The target is a peptidase A2 domain-containing protein from Xanthomonadales, and the sequence used here may represent a single domain of it. Its modelled binding site combines loops, strands and a helical stretch, with both polar and nonpolar side chains.

Target sequence: MHGVDLGFQVRGDGQRSMHFPSMPMTVAGEELHVLLDTGATATLGEDAAAVFGLPAGTPVGTSFIEREVFERWAAAHPEWRVLGRGDALRGQSFRMIEVPELVIGGLAIGPVWFTERPPGAFQKYMASMMDRPTWGALGGSAFRHVRMVVDYPAARAWFSPGPKPTR

The binder is a nanobody (VHH), starting from this sequence: EVQLVESGGGVVQPGRSLRLSCAASGFTFSDYNMHWVRQAPGKGLEWIGNINSKGNTDYNPSLKSLVTISRDDSTNTLYLQMNSLRAEDTAIYYCARSARFGLIPEYWGKGTLVTVSS

The predicted pose of the binder on its target:
């Protein structure tokens, strides 16, 4: 079992004020903090539909990353796949990037698709609800590689290798 | 097509109360977590709170004593009750829906302007 500490916003008496857990991940040697969000969902755009082998408009589990990090990854790793019309969220089309490997709790998993989000979506907006600024969210595109147990009272999550994802 | 239409904004004096509404269509409203978010002039987005499909609410701690979120699934309407309004509450107020079971607001209305001014 591979464990991480979950971060929750607390008030002055030490009690949790919010139920939005942060967790660490490591991508290409860089530790980043993200929201643990098993419900993170993309609606496949045309480019993503072709790659995923599903109809455009199909909801799928995703993970999210803010534009600044997305662009840093794409620039540093031209071999990582980028899809221009990845997520067709209401009147917008967001890019996706395939991260071949990331590490959670010492467990290497991948590949993980991340859907781009606008500047400040996590660093500012979600940060008001969390114990720290985050750069994105980990969701179903990551967690399909693992079996996960979340212990909210202990503020811990545990990962072990899970069912092999189909793609 | 998912649509969220906020209403009830306007000019209000400090100390007063105001209730905002959000009419939802194009999805099964009762299945989704719904959010209120605001943006003051020149500032970033500020999450106010949410209400899940079972009616449980969570609030931004800085606003918790001032706001109440409710929903009426029979009319597909989300509400924000705001009390003891101050000039700093002047903002565009947005209704938003997350993805099913998601924590992040993803689908947004156009917003309604609330101006708190004497």
């Amino acid at each position: 079992m591979h464990g991480v500490d979950l971060g929750f916003q607390v008030r002055g008496d030490g009690q949790r004020s919010m139920h939005f857990p942060s967790m660490p991940m490591t991508v290409a040697g860089e530790e980043l903090h993200v929201l643990l969000d098993t419900g993170a969902t993309a609606t496949l755009g045309e480019d993503a539909a072709a790659v995923f082998g599903l109809p455009a408009g199909t909801p799928v589990g995703t993970s999210f990353i803010e534009r600044e990090v997305f662009e840093r990854w794409a620039a540093a790793h031209p071999e990582w796949r980028v899809l221009g019309r990845g997520d067709a969220l209401r009147g917008q089309s967001f890019r996706m990037i395939e991260v071949p490997e990331l590490v959670i709790g010492g467990l290497a998993i991948g590949p993980v698709w991340f859907t781009e989000r606008p500047p400040g979506a996590f660093q500012k907006y979600m940060a008001s609800m969390m114990d720290r600024p985050t750069w994105g969210a980990l969701g179903g595109s990551a967690f399909r590689h693992v079996r996960m147990v979340v212990d909210y009272p202990a503020a811990r999550a545990w990962f072990s290798p899970g069912p092999k994802p189909t793609r | 097509e998912v649509q969220l239409v906020e209403s009830g904004g306007g000019v209000v004096q400090p100390g007063r109360s105001l209730r905002l509404s959000c009419a939802a269509s194009g999805f099964t409203f009762s299945d989704y977590n719904m959010h209120w978010v605001r943006q003051a002039p020149g500032k970033g987005l500020e999450w106010i709170g949410n209400i899940n499909s079972k009616g449980n609410t969570d609030y931004n701690p800085s606003l918790k004593s001032l706001v109440t979120i409710s929903r009426d699934d029979s009319t597909n309407t989300l509400y924000l009750q705001m009390n003891s309004l101050r000039a700093e509450d002047t903002a565009i107020y947005y209704c938003a829906r997350s993805a099913r079971f998601g924590l992040i607001p993803e689908y947004w209305g156009k917003g309604t302007l609330v101006t708190v001014s004497s």

All structures and effects on binding are computed, and none is measured experimentally. Residues are numbered sequentially along each chain, without an antibody numbering scheme. Every mutation is in the binder, and each mutant is compared with the template, the best design so far. The first template is the starting design, which cannot be placed reliably on the target.

## Mutant 1

G102->T + P105->G is predicted to weaken binding. The pair removes backbone freedom at one point in CDR3, the third binding loop, and adds it at another. Neither design has a dependable pose, so contacts cannot explain the result.

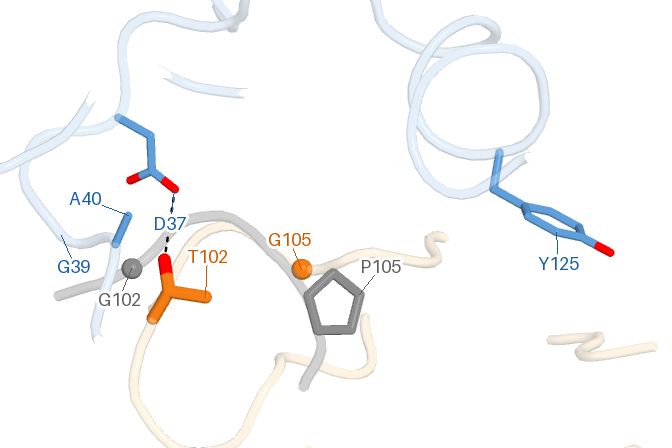
G102->T + P105->G with target D37, G39, A40 and Y125; in close-ups, old side chains are gray, new ones orange and target residues blue. Here and below, any dashes link polar atoms that lie close in one sampled model; a bond that most other predictions lack is treated as absent in the text.

## Mutant 2

With F101->S, the modelled interface deteriorates. A small hydroxyl-bearing side chain replaces an aromatic ring in CDR3, but the partners of both are uncertain.

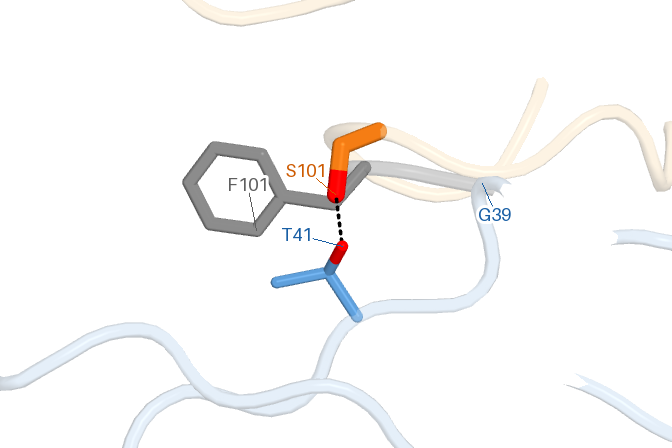
F101->S with target G39 and T41, the old binder overlaid on the new pose.

## Mutant 3

L103->F is expected to reduce affinity. This CDR3 position stays hydrophobic while becoming larger and flatter. Shape may matter here, although no reliable pose supports that inference.

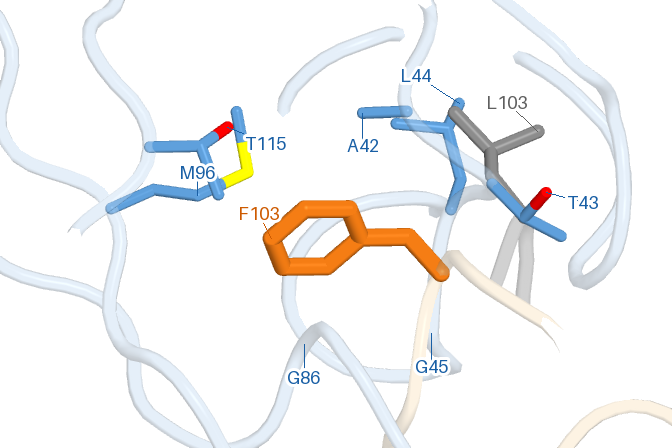
L103->F with target residues including A42, L44 and M96, the old binder overlaid on the new pose.

## Mutant 4

R100->V + Y107->D is predicted to weaken binding. CDR3 loses a positive charge and an aromatic ring and gains a carboxylate. Its placement remains unresolved, and neither mutation can be blamed alone.

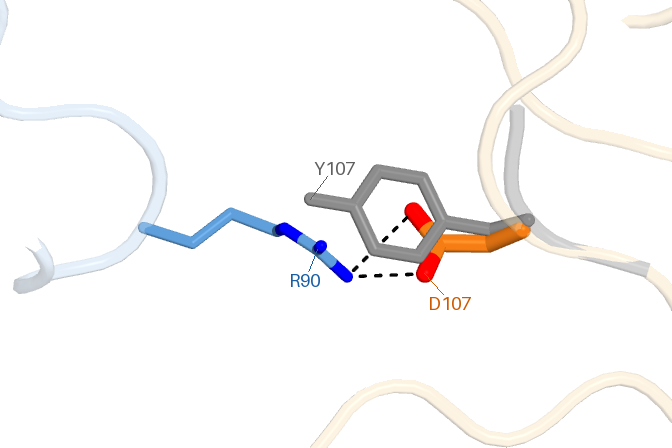
Y107->D with target R90, the old binder overlaid on the new pose.

## Mutant 5

The modelled interface deteriorates with D58->N + F101->I. The first mutation neutralizes an acid in CDR2, and the second exchanges a CDR3 ring for a branched chain. There are no trustworthy contacts to separate their effects.

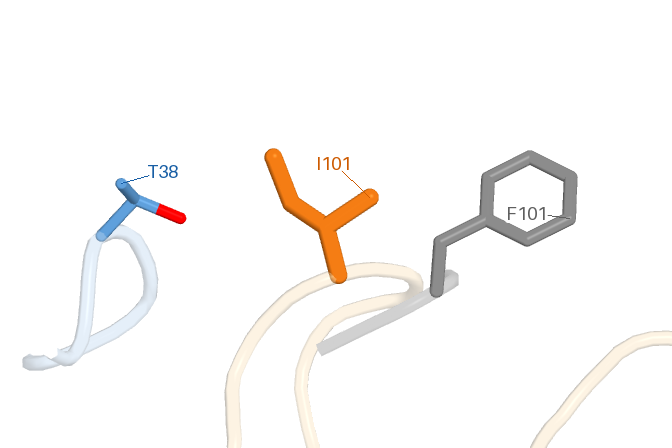
F101->I with target T38, the old binder overlaid on the new pose.

## Mutant 6

Combining R100->K + G102->L is expected to reduce affinity. Lysine preserves the positive charge, while leucine adds bulk where CDR3 had no side chain. Either could be responsible, and the pose is too uncertain to say more.

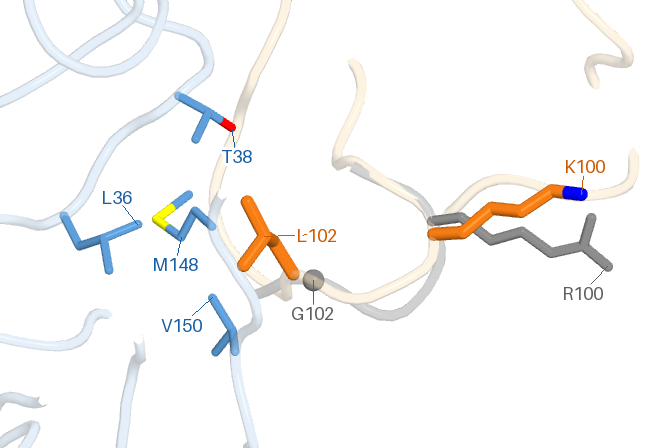
R100->K + G102->L with target L36, T38, M148 and V150, the old binder overlaid on the new pose.

## Mutant 7

P105->V is predicted to weaken binding. Valine releases proline's backbone constraint at a similar size, yet the binder still finds no definite orientation.

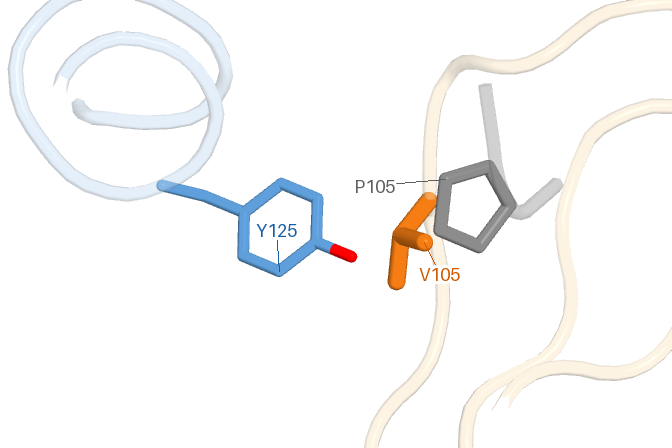
P105->V with target Y125.

## Mutant 8

With R100->K + E106->Y, the modelled interface deteriorates. The conservative lysine now accompanies an aromatic replacement for a CDR3 acid. Contacts remain undefined, leaving the cause open.

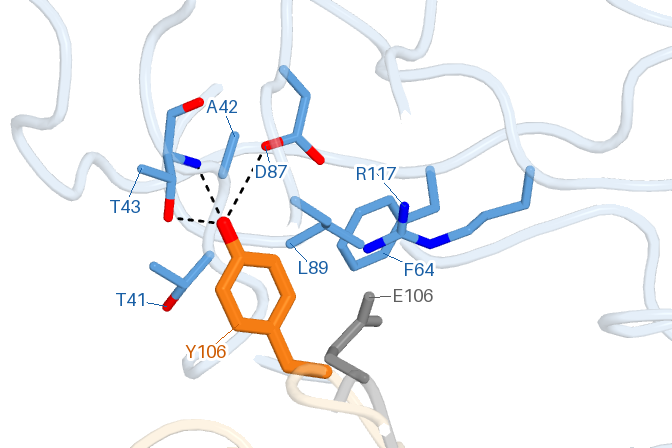
E106->Y with target residues including T41, F64, L89 and R117.

## Mutant 9

L103->R is expected to reduce affinity. A long, charged side chain replaces a compact hydrophobic one, again without a settled pose. Since phenylalanine also ranks lower, the position may prefer an aliphatic residue.

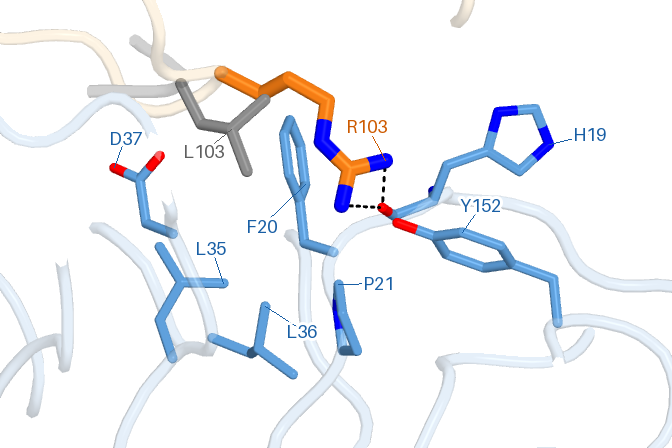
L103->R with target residues including F20, L35 and D37.

## Mutant 10

The pair F101->G + E106->K is predicted to weaken binding. It removes a ring and reverses a charge within CDR3, and the uncertain structure offers no explanation.

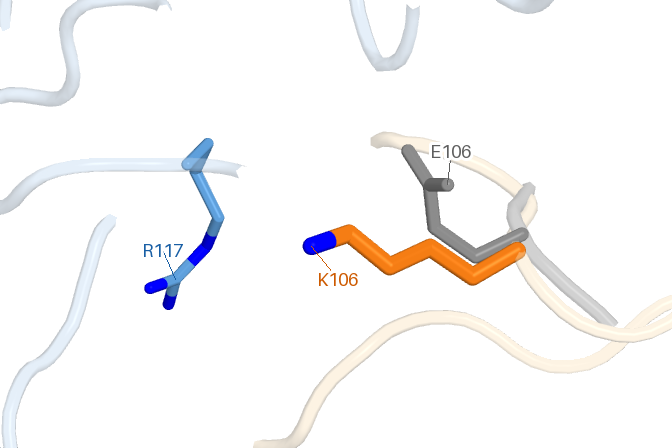
E106->K with target R117, the old binder overlaid on the new pose.

## Mutant 11

The modelled interface deteriorates with P105->E. Like valine, glutamate leaves the binder without a clear placement, suggesting that removing proline is not helpful in itself.

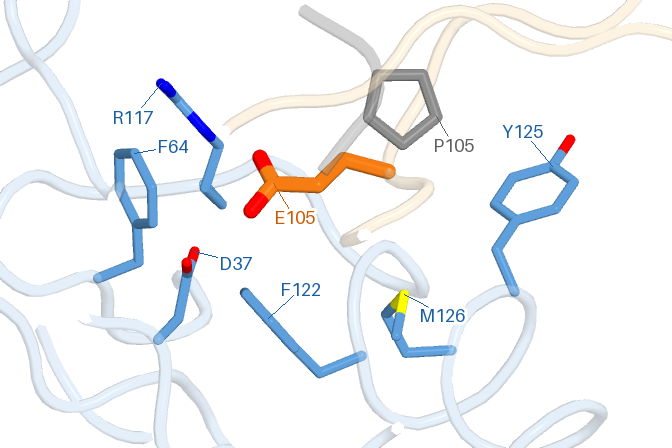
P105->E with target residues including D37, R117, F122 and M126.

## Mutant 12

I104->F + E106->K is expected to reduce affinity. No contacts can be assigned with confidence. The charge reversal also occurs in mutant 10 and could mask whatever the new CDR3 ring contributes.

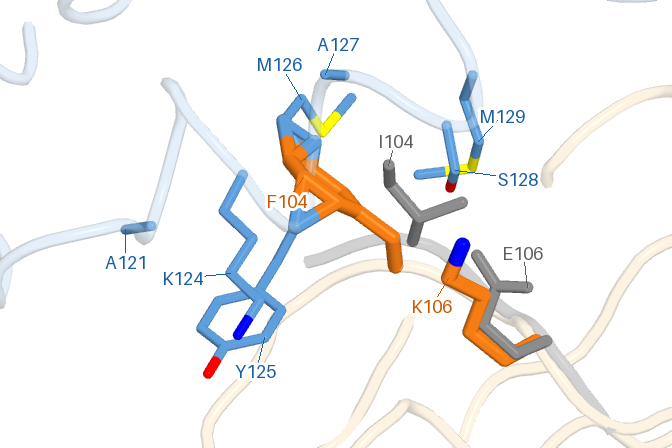
I104->F + E106->K with target residues including Y125, M126 and M129, the old binder overlaid on the new pose.

## Mutant 13

G102->Y is predicted to weaken binding. The pose is still unresolved, but this single mutation agrees with the paired threonine and leucine substitutions in suggesting a preference for glycine. The starting design remains the template.

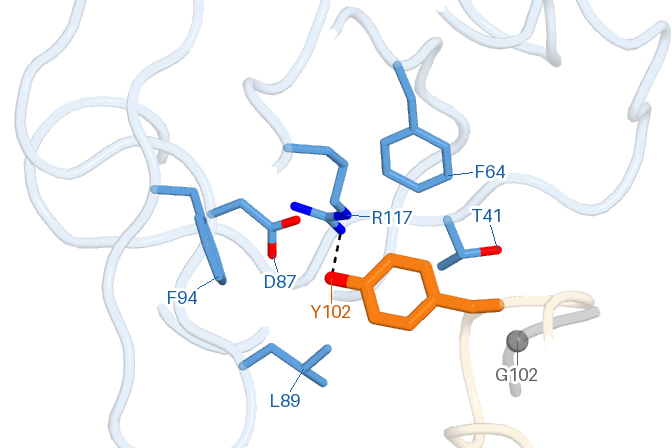
G102->Y with target residues including T41, F64 and L89, the old binder overlaid on the new pose.

## Mutant 14

With I104->Y + P105->W, the modelled interface improves greatly. Whereas I104 and P105 have no assignable partners, the new CDR3 residues sit in a defined site. Binder Y104 hydrogen-bonds through its backbone to target D37 and rests against target F64, R117 and F122. Binder W105 lies against the target's helical M126 and M129.

Tyrosine's ring suits both aromatic neighbours and the flat face of an arginine, while flexible methionines can mould around a broad indole. This packing plausibly anchors the loop, although neither mutation is tested alone. Both are carried forward in the new template.

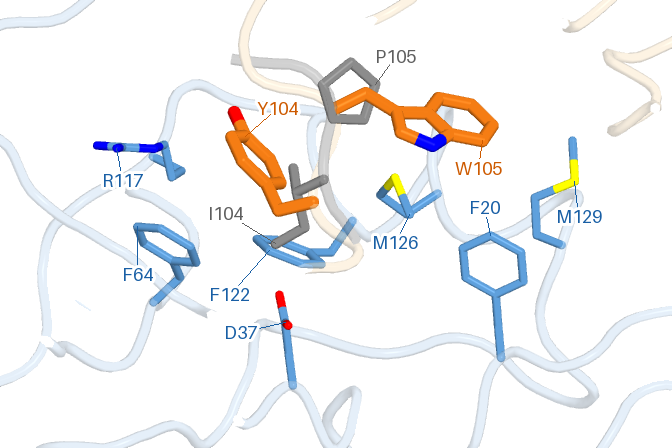
I104->Y + P105->W with target F20, D37, F64, R117, F122, M126 and M129.

## Mutant 15

F29->L is expected to enhance affinity. This CDR1 residue makes no persistent contact with the target before or after the mutation. New packing appears elsewhere, with binder W47, P61 and S62 meeting target H19, R16 and R11, respectively.

Position 29 usually points into the antibody fold, so a smaller hydrophobic residue may act indirectly by adjusting how the domain sits. L29 joins the template.

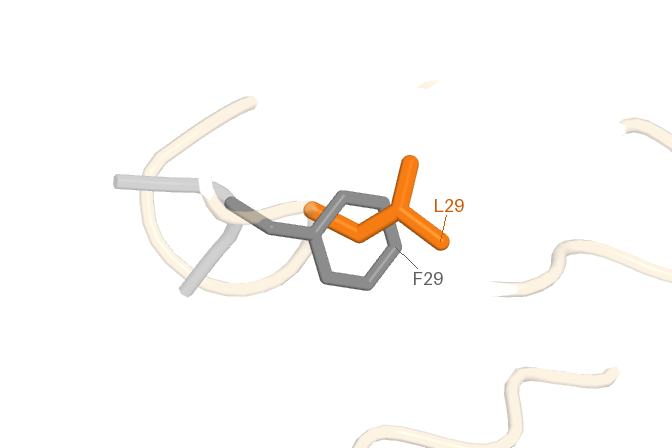
F29->L, with no target residue close enough to be drawn.

## Mutant 16

On the updated template, G102->Y is predicted to weaken binding sharply. Binder G102 only grazes target D37, G39 and A40, and with tyrosine in its place the complex loses its defined pose.

The loop probably passes too close to the target to accommodate a ring, or needs a backbone conformation that favors glycine. Either reading fits all the substitutions tried here. The template keeps G102.

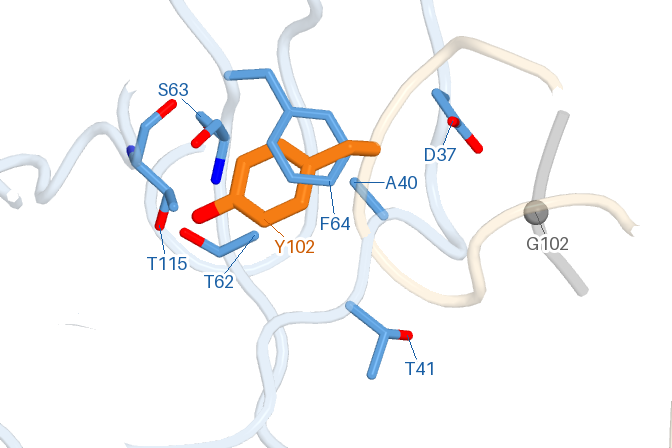
G102->Y with target residues including D37, A40, T41 and F64, the mutant overlaid on the template's pose.

## Mutant 17

With E106->Q, the modelled interface deteriorates markedly. In the template, binder E106 leans against target L89 and forms a backbone hydrogen bond to target R90. Q106 merely brushes target T41, L89 and R90, and binder P61 and S62 lose their packing against target R16 and R11.

Glutamine is nearly the same size but uncharged, so the carboxylate may help position CDR3 near this arginine-bearing part of the target. No salt bridge is seen, however, and the explanation remains an inference. E106 is retained.

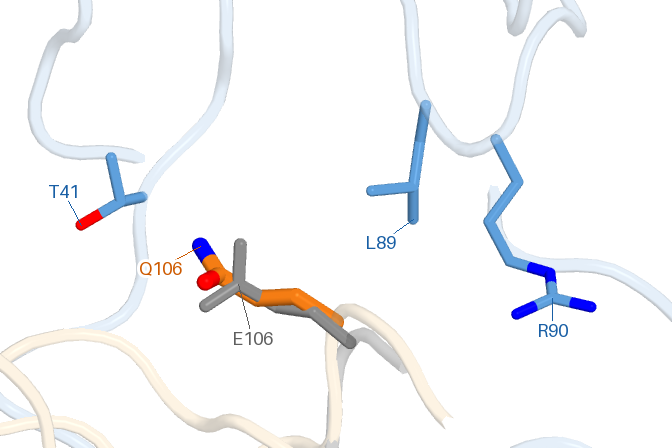
E106->Q with target T41, L89 and R90.

## Mutant 18

K54->E + F101->G is predicted to strengthen binding. Position 54 in CDR2 has no lasting target contact with either charge. Binder residue 101 keeps its main-chain hydrogen bond to the backbone of target G39, an interaction that needs no side chain. Elsewhere, binder P61 loses contact with target S17.

These contacts do not explain the gain, and neither mutation can take sole credit. Other mutants altered at position 101, including one with glycine, rank below the starting design, so the template or the partner mutation probably matters. Both mutations are kept.

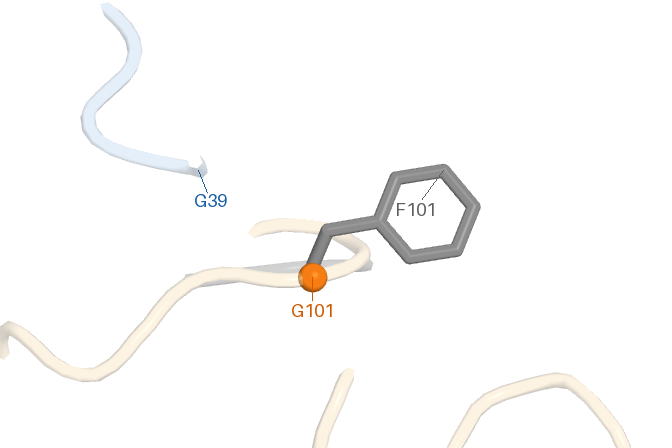
F101->G with target G39.

## The resulting design

The best design overall is mutant 18, which carries F29->L + K54->E + F101->G + I104->Y + P105->W. It is predicted to bind far more strongly than the starting design, and its interface is modelled with moderate confidence.

Final sequence: EVQLVESGGGVVQPGRSLRLSCAASGFTLSDYNMHWVRQAPGKGLEWIGNINSEGNTDYNPSLKSLVTISRDDSTNTLYLQMNSLRAEDTAIYYCARSARGGLYWEYWGKGTLVTVSS

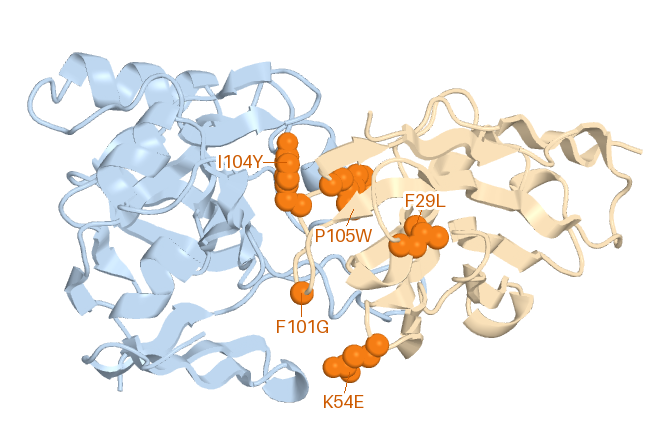
The whole final complex, with the target pale blue, the binder pale orange and side chains that differ from the start as orange spheres.

The predictions favor an interface centred on CDR3, with large aromatic residues together at positions 104 and 105. Binder Y104 engages target F64, R117, F122 and M126, while W105 covers target M126 and M129. On one side, an aliphatic L103 fits against target F20, L35 and D37. On the other, an acidic E106 and an aromatic Y107 meet target L89, with Y107 also hydrogen-bonding to the backbone of target R90. The loop's own backbone bonds to target G39 from position 101 and to target D37 from positions 103 and 104.

Other parts of the binder extend this modelled surface, although their roles are not tested individually. In CDR2, polar N50 and D58 hydrogen-bond to target H19. In the framework, W47 contacts target H19, F20 and M129, P61 meets target Q15, and L45 and W108 rest against target Y125. Away from the interface, leucine is preferred to phenylalanine at binder position 29.

The predictions disfavor added bulk at position 102, phenylalanine or arginine at 103, valine or glutamate as lone replacements for P105, and loss of the negative charge at 106. They favor a loop that keeps glycine where it skirts the target and presents broad rings to the target's phenylalanines and methionines.